# Mutations at a nanobody interface with a putative Se/S carrier domain

The surface covered by the nanobody comprises a helix, neighbouring strands and adjoining loops of a bacterial putative Se/S carrier protein-like domain-containing protein. All structures and outcomes described here are computational predictions, and none comes from an experiment.

Target sequence: MPEIIMPEDIKIDPQALELYLIFHSIHNVMLAEELLLDADIQVDMIPVPRELSSDCGMSLACRLSDLDKIRVNLGKVTFTSEVMIYRCKKGDAKCAGDFQLLLTV

Starting nanobody sequence: QVQLQESGGGLVMTGGSLRLSCAVSGRTSNVVIMAWFRQAPGKEREFVSGMFVDDDVTYSADSVKDRFTISRDKTKNTVYLQMNSLKPEDTAVYYCAAELEGSTITIDGGGGYDYWGQGTQVTVSS

Predicted structure:
């Protein structure tokens, strides 16, 4: 590696996050975030996209490449309500109404 | 009902290549993901590679992403797994799986995958 990437030069690109986890309870958001972080899965807590509905107003965004790790880790616990996993089609930084439901937990 | 039939497994030397096929038939209009899994003796079944059916976007486990490629032939209703640079640790039974729209994860289930093939053995020798 001829170059060293300095921490202050690292660009975090939320547009690489194409999975959206939708919850009915902030408690379940926090539980899921902890499970995913403990498994070293990149996760951002963000407001629920307006095209999707949620009782708690917050959602988690994750990378598509982590989908199967997410399935495994969320399957380890019982949530008090459904968790829905959507992907943003087209890979755009902003999903303008192109959400596809993949599965529920 | 969706029916999945794997083929193309066999014995191959380390460093070799192999292409697996999964023939897909039945009512496929609700299938959203096609995927390959594998299970080595004494280990849990693990994800290998997956593809979204409607736009052909793919994703793979880190351990294989530079060596294995999932693809399909829409006209033959067949999904492929091209496996290159094979290693002894790739030895496993390989399964094709399909997820329908809106599937639910269960603790005992297939991780949300509704249909599974019978598997094809791949053995990589030194």

Residues are numbered sequentially along each chain, without an antibody numbering scheme. Initially, the binder's CDR2 loop reaches target Leu64, Arg87 and Lys89, while CDR3 meets helical Arg71 and the C-terminal strand. Each trial mutates the working design, the best so far, and is compared with it.

## Trial 1: glutamate 99 to glutamine, threonine 104 to arginine

These CDR3 mutations are predicted to stabilize the complex, and both enter the working design. Binder Glu99 forms a salt bridge with target Arg71, whereas Gln99 hydrogen-bonds to both Arg71 and the target's Leu102 backbone. An amide can donate as well as accept hydrogen bonds, which may explain the gain. Binder Arg104 gives up a hydrogen bond to target Thr104 and only grazes the strand; its contribution is not isolated.

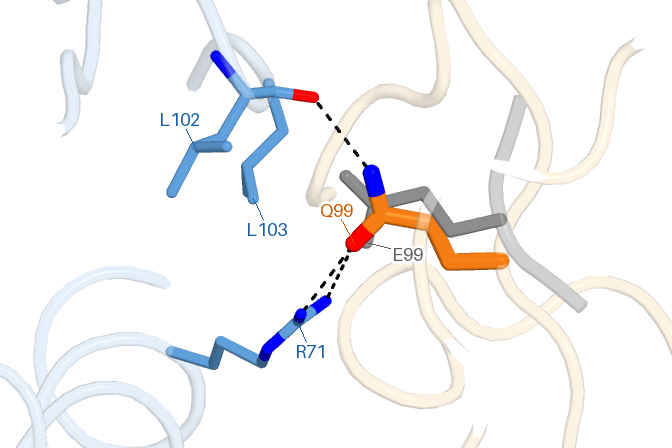
Glutamate 99 to glutamine near target Arg71, Leu102 and Leu103, with the old side chain gray, the new one orange and target residues blue. These views use one predicted model apiece and draw its polar contacts as dashes; the description keeps to bonds found in a majority of the models.

## Trial 2: valine 57 to isoleucine, isoleucine 105 to leucine, isoleucine 107 to serine

Predicted stability is essentially unchanged, and the working design stays. In CDR2, residue 57 moves from target Arg87 to Lys11 and Ile12. In CDR3, Leu105 keeps the backbone bond to target Thr104 and trades packing on Leu103 for Leu74, while Ser107 loses target Val77. Binder Tyr59 also leaves target Leu64. Gains and losses may cancel.

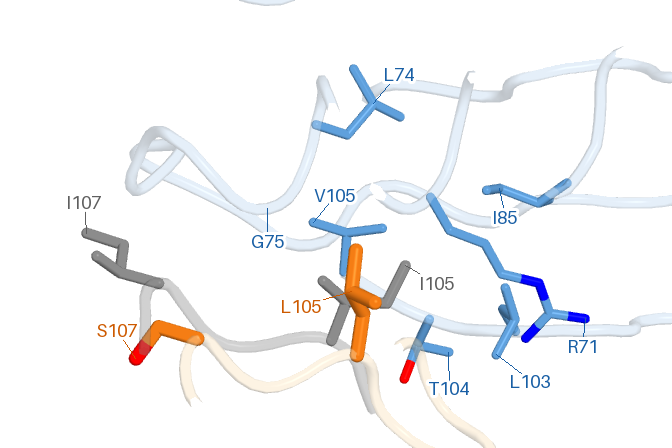
Isoleucine 105 to leucine and isoleucine 107 to serine near target Arg71, Leu74, Leu103 and Val105.

## Trial 3: aspartate 55 to tyrosine, isoleucine 107 to valine, tyrosine 113 to threonine

This set is predicted to destabilize the complex severely and is dropped. No reliable binding geometry emerges. Tyrosine cannot reproduce binder Asp55's salt bridge with target Arg87, and threonine is probably too short to replace Tyr113 against target Asp68 and Arg71. Valine also shortens the side chain that meets target Val77.

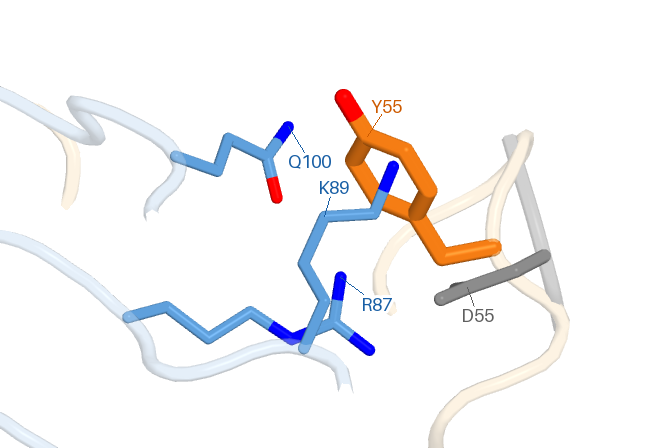
Aspartate 55 to tyrosine, laid onto the earlier pose, near target Arg87, Lys89 and Gln100.

## Trial 4: phenylalanine 52 to arginine, tyrosine 113 to phenylalanine

Strong destabilization is predicted, so neither mutation is kept. The binder's placement becomes uncertain. Its Phe52 lies against target Leu64, Arg87 and Leu102, where arginine would put a positive charge beside hydrocarbon and another positive charge. Binder Phe113 lacks the hydroxyl available for bonding to the target helix.

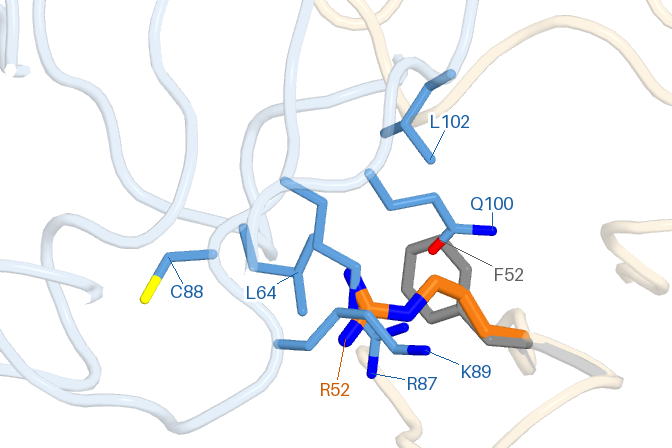
Phenylalanine 52 to arginine, laid onto the earlier pose, near target Leu64, Arg87 and Leu102.

## Trial 5: phenylalanine 52 to proline, aspartate 54 to tyrosine

The pair is predicted to destabilize the complex greatly and is discarded. Without a dependable pose, the cause is uncertain. Proline removes the aromatic ring covering the target's leucines and may distort CDR2, while tyrosine forfeits binder Asp54's salt bridges with target Arg87 and Lys89.

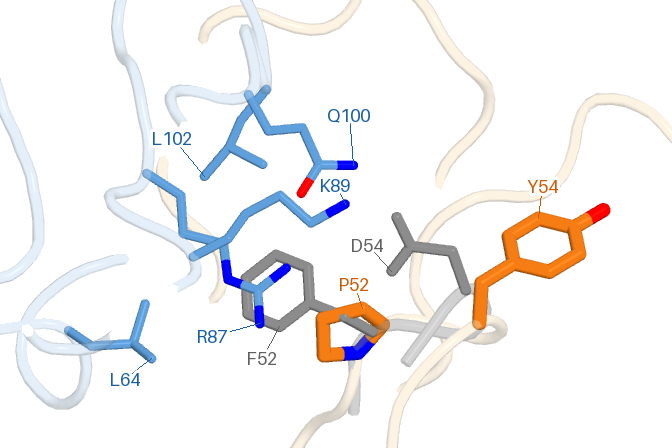
Phenylalanine 52 to proline and aspartate 54 to tyrosine, laid onto the earlier pose, near target Leu64, Arg87 and Lys89.

## Trial 6: isoleucine 33 to valine, glycine 111 to tyrosine

These mutations leave predicted stability about the same and are not adopted. CDR1 residue 33 is peripheral in either form. Binder Tyr111 retains glycine's backbone bond to target Arg71 and adds packing on Arg71 and Val72, while binder Tyr59 gains a hydrogen bond to target Asp68. There appears to be room for a ring, but the added contacts bring no clear benefit.

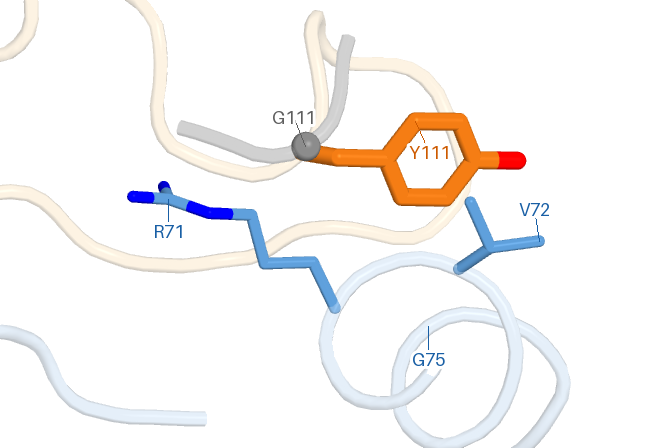
Glycine 111 to tyrosine near target Arg71, Val72 and Gly75.

## Trial 7: aspartate 54 to serine, aspartate 55 to glutamate, isoleucine 105 to valine

The complex is predicted to be destabilized, and the working design stands. Binder Glu55 preserves the salt bridge to target Arg87, but Ser54 makes no lasting contact and the shorter Val105 no longer reaches target Arg71. The pose shifts, costing binder Ile107 its packing on target Val77 and Tyr113 its packing on target Asp68. Reduced coverage plausibly explains the decline.

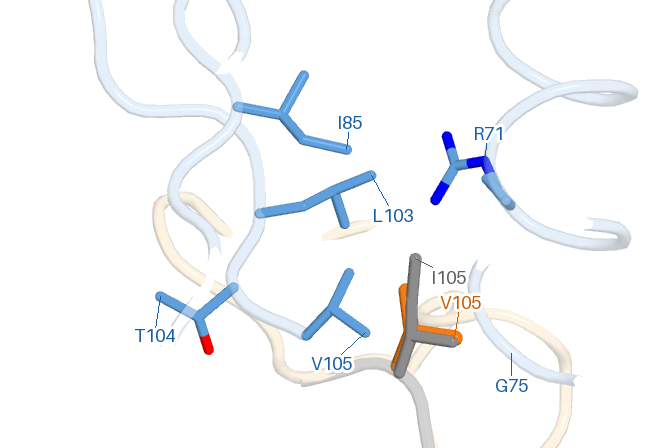
Isoleucine 105 to valine near target Arg71, Leu103 and Val105.

## Trial 8: aspartate 54 to leucine, valine 57 to glutamate, tyrosine 113 to glutamate

A large predicted destabilization rules this set out. Binder Leu54 replaces salt bridges with packing on target Lys89. Binder Glu57 pairs with target Arg87 but approaches the like-charged Glu18, and binder Glu113 pairs with target Arg71 but loses the ring's packing on the helix. Binder Ile107 also leaves target Val77. Repulsion and lost packing may outweigh the new salt bridges and added contacts with target Gln100 and Leu102.

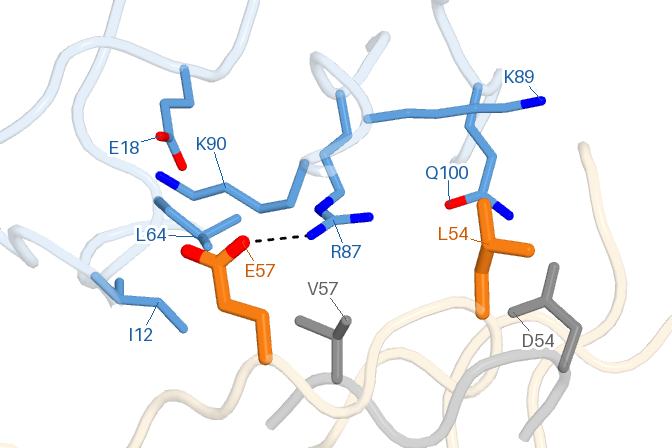
Valine 57 to glutamate and aspartate 54 to leucine near target Glu18, Arg87 and Lys89.

## Trial 9: serine 29 to phenylalanine, aspartate 54 to leucine, valine 57 to isoleucine

Together these are predicted to stabilize the complex, and all are carried forward. Binder Leu54 trades its predecessor's salt bridges for packing on target Lys89, and Ile57 leaves target Arg87 for Ile12 and Pro14. CDR1 residue 29 has no persistent contact in either form.

Elsewhere, binder Val32 gains target Gln100 and Leu102, and Phe52 gains target Leu67, although Tyr59 loses target Leu64 and Tyr113 loses target Asp68. Broader nonpolar packing may account for the improvement, but no single mutation can be credited.

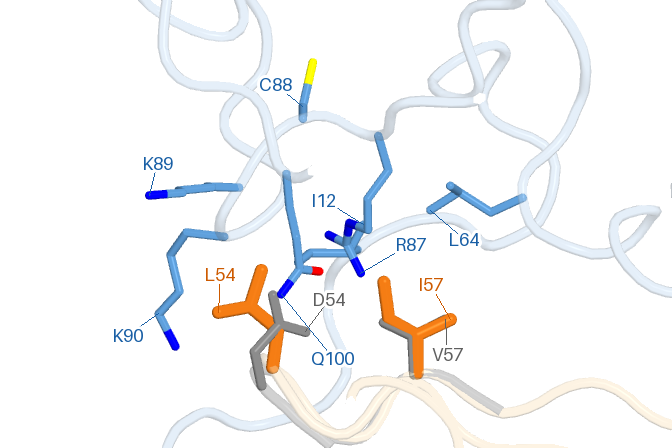
Aspartate 54 to leucine and valine 57 to isoleucine, with the old binder laid onto the new pose, near target Ile12, Arg87 and Lys89.

## Trial 10: aspartate 55 to proline, isoleucine 57 to leucine, arginine 104 to leucine

This combination is predicted to destabilize the complex sharply and is rejected. The binder has no well-defined position. Proline removes the charge facing target Arg87 and constrains CDR2, a likelier cause than the conservative change beside target Ile12 or the replacement of peripheral binder Arg104.

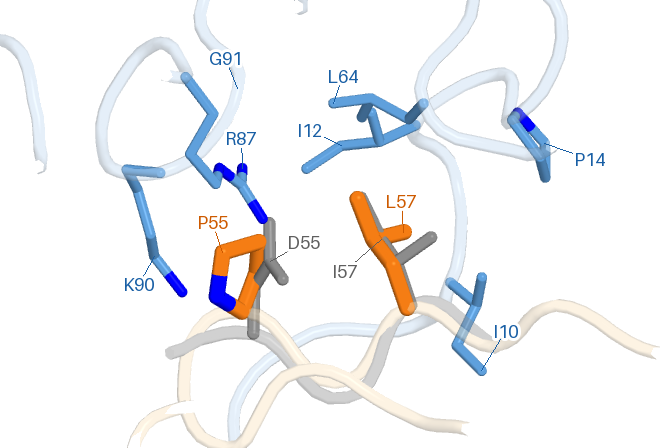
Isoleucine 57 to leucine and aspartate 55 to proline, laid onto the earlier pose, near target Ile12, Pro14 and Arg87.

## Trial 11: phenylalanine 29 to serine, leucine 54 to aspartate, arginine 104 to threonine

Restoring these starting residues is predicted to destabilize the complex, so the working design is retained. Binder Asp54 regains its salt bridges, and hydrogen bonds return between the two chains' Thr104 residues and between binder Tyr113 and target Asp68. However, the packing that binder Val32 and Phe52 gained in trial 9 disappears. That packing seems worth more than the recovered polar contacts, and Ile57 alone does not sustain it.

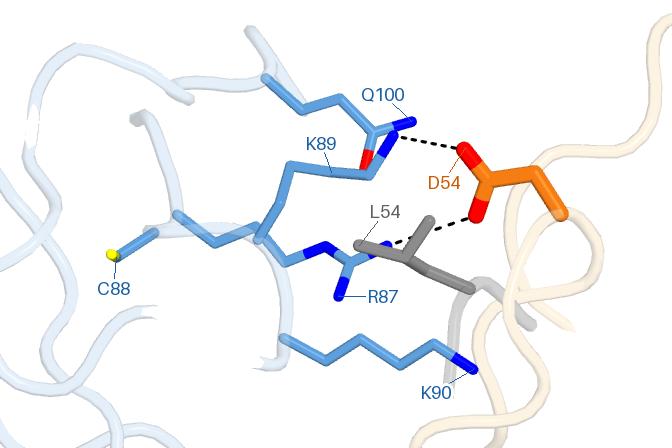
Leucine 54 to aspartate near target Arg87, Lys89 and Gln100.

## Trial 12: glutamine 99 to phenylalanine, tyrosine 113 to tryptophan

The larger rings are predicted to destabilize the complex heavily and are not kept. Binder Phe99 still touches target Leu103 but loses glutamine's hydrogen bonds. Binder Trp113 stays against target Arg71 but hydrogen-bonds to Asp68 instead. The pose moves, and despite some new contacts, binder Val32 and Phe47 lose their packing. Added bulk appears a poor substitute for the bonds to Arg71.

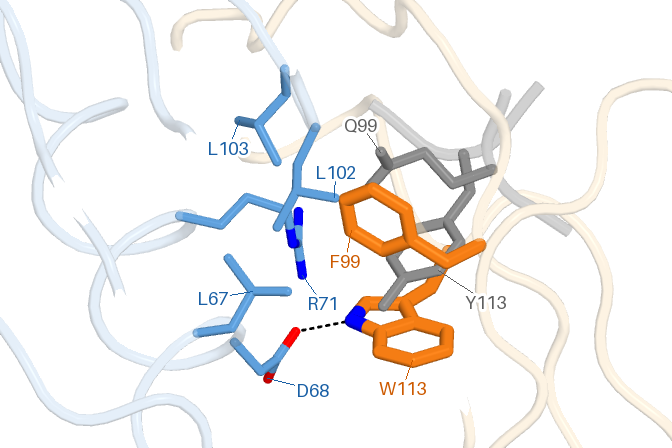
Glutamine 99 to phenylalanine and tyrosine 113 to tryptophan near target Asp68, Arg71 and Leu103.

## Trial 13: serine 103 to glycine, isoleucine 107 to phenylalanine

Here the prediction is a steep destabilization, and the pair is set aside. No trustworthy pose results. Binder Ser103 bonds to target Thr104 through the backbone, a pairing that flexible glycine may loosen. Phenylalanine may also fit poorly where binder Ile107 meets target Val77.

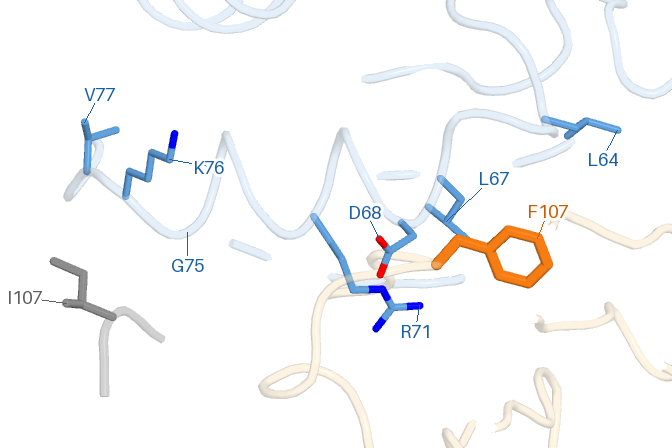
Isoleucine 107 to phenylalanine, laid onto the earlier pose, near target Gly75, Lys76 and Val77.

## Trial 14: tyrosine 59 to alanine, serine 103 to alanine, glycine 112 to phenylalanine

These mutations are predicted to destabilize the complex markedly and are abandoned. The docking is unresolved. Binder Ala59 lacks the ring that covers target Ser65 and Leu67, and Phe112 adds bulk where glycine just brushes target Arg71. Ala103 could in principle keep its backbone bond.

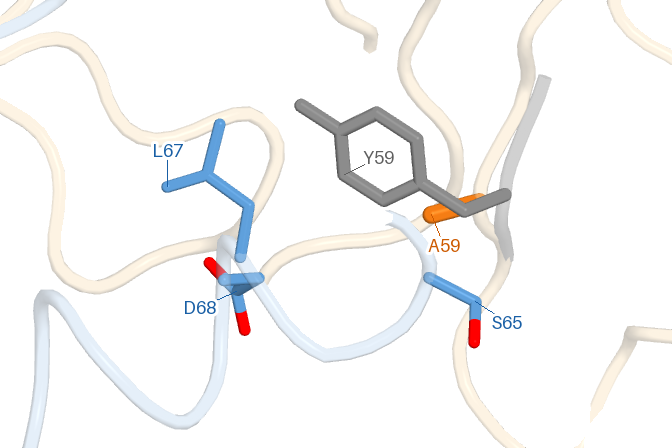
Tyrosine 59 to alanine, laid onto the earlier pose, near target Ser65, Leu67 and Asp68.

## Trial 15: aspartate 55 to glutamate, glutamine 99 to isoleucine, tyrosine 113 to phenylalanine

Predicted destabilization is severe, leaving the working design in place. No reliable arrangement emerges. Binder Glu55 keeps the charge facing target Arg87, but Ile99 and Phe113 both lack side-chain groups that can hydrogen-bond to target Arg71, which may be the greater cost.

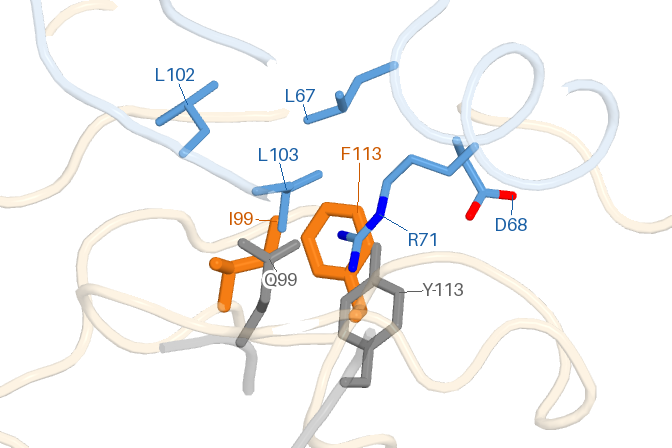
Glutamine 99 to isoleucine and tyrosine 113 to phenylalanine near target Asp68, Arg71 and Leu102.

## Trial 16: glycine 102 to proline, isoleucine 107 to lysine

This pair is predicted to destabilize the complex substantially and goes no further. Binder Gly102 bonds to the target's Leu102 backbone, whereas proline, which has no amide hydrogen, merely rests against target Leu101. Binder Lys107 leaves target Val77 and only skims Gly75. Binder Val32 and Phe52 also lose packing, suggesting that the disturbance spreads beyond CDR3.

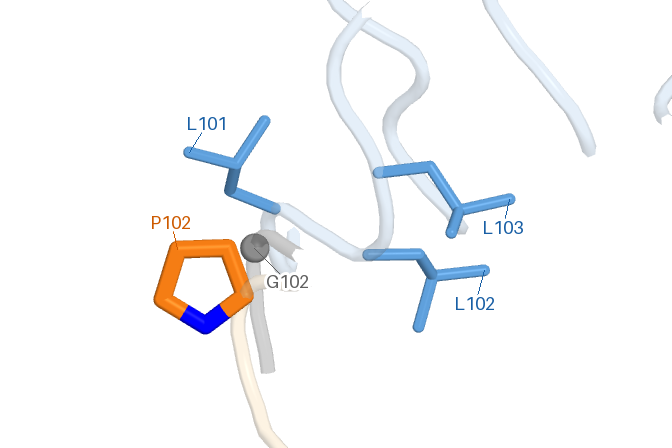
Glycine 102 to proline near target Leu101, Leu102 and Leu103.

## Trial 17: aspartate 55 to valine, glycine 111 to valine, glycine 112 to glutamate

The set is predicted to destabilize the complex strongly and is not retained. The binder cannot be placed with confidence. Its Val55 cannot pair with target Arg87, and replacing both glycines may strain CDR3 beside target Arg71, although trial 6 shows that position 111 can accept a side chain.

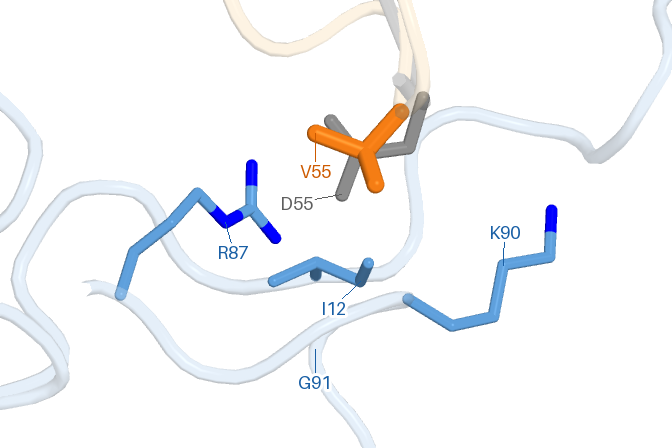
Aspartate 55 to valine, laid onto the earlier pose, near target Ile12, Arg87 and Lys90.

## Trial 18: isoleucine 57 to alanine, glutamine 99 to leucine

A large destabilization is predicted, and the working design is unchanged. Binder Ala57 loses target Ile12 and Pro14, while Leu99 keeps packing on target Leu103 but loses glutamine's hydrogen bonds. As the pose shifts, binder Tyr113 loses its bond to target Arg71 and Phe52 leaves target Leu67. A new backbone bond from binder Gly102 to target Thr104 apparently does not compensate.

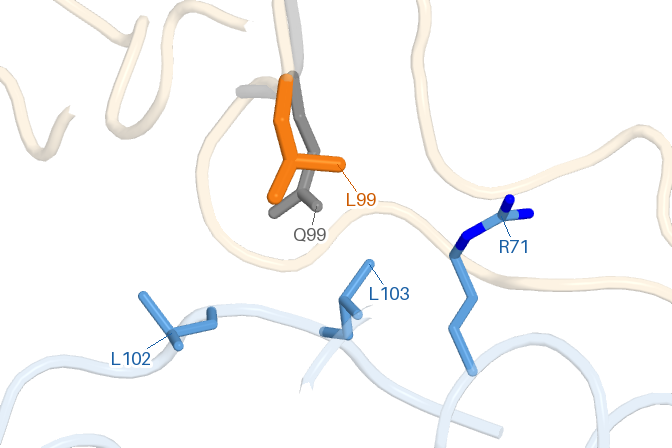
Glutamine 99 to leucine near target Arg71, Leu102 and Leu103.

## The final design

The best design comes from trial 9 and differs from the start at Phe29, Leu54, Ile57, Gln99 and Arg104. Its complex is predicted to be far more stable, with a confidently modelled interface.

Final sequence: QVQLQESGGGLVMTGGSLRLSCAVSGRTFNVVIMAWFRQAPGKEREFVSGMFVLDDITYSADSVKDRFTISRDKTKNTVYLQMNSLKPEDTAVYYCAAQLEGSRITIDGGGGYDYWGQGTQVTVSS

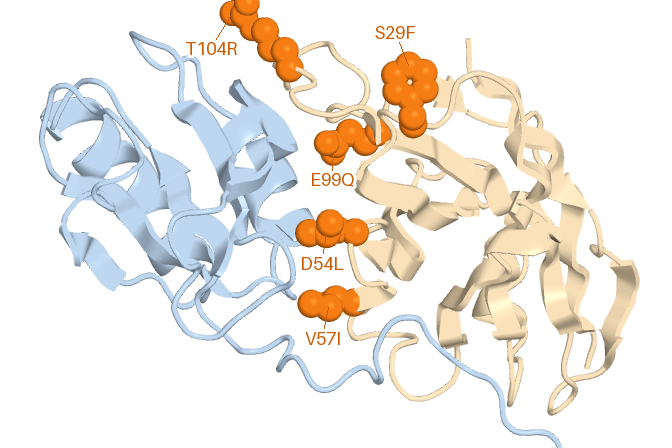
The final complex, with the target pale blue, the binder pale orange and side chains that differ from the start as orange spheres.

## What the target wants from a binder

Because mutations came in groups, the preferences at individual positions are inferences. In CDR3, the predictions favor glutamine at 99 and tyrosine at 113, both hydrogen-bonded to target Arg71. They also favor backbone pairing from binder residues 102, 103 and 105 to the target's C-terminal strand, with isoleucine or leucine at 105.

Elsewhere, they favor aromatic Phe52 and Tyr59 over the target's Leu64 to Leu67 region, Asp55 facing target Arg87, and aliphatic Val32, Leu54 and Ile57 extending the packing. Framework Phe47 and Asp62 complete the interface at target Asp68 and Lys69.

The predictions argue against nonpolar residues at binder position 99, loss of Tyr113 or Phe52, an uncharged residue at 55, an acid at 57 near target Glu18, and proline in the paired CDR3 backbone. Extra salt bridges appear to be a poor trade when they cost packing.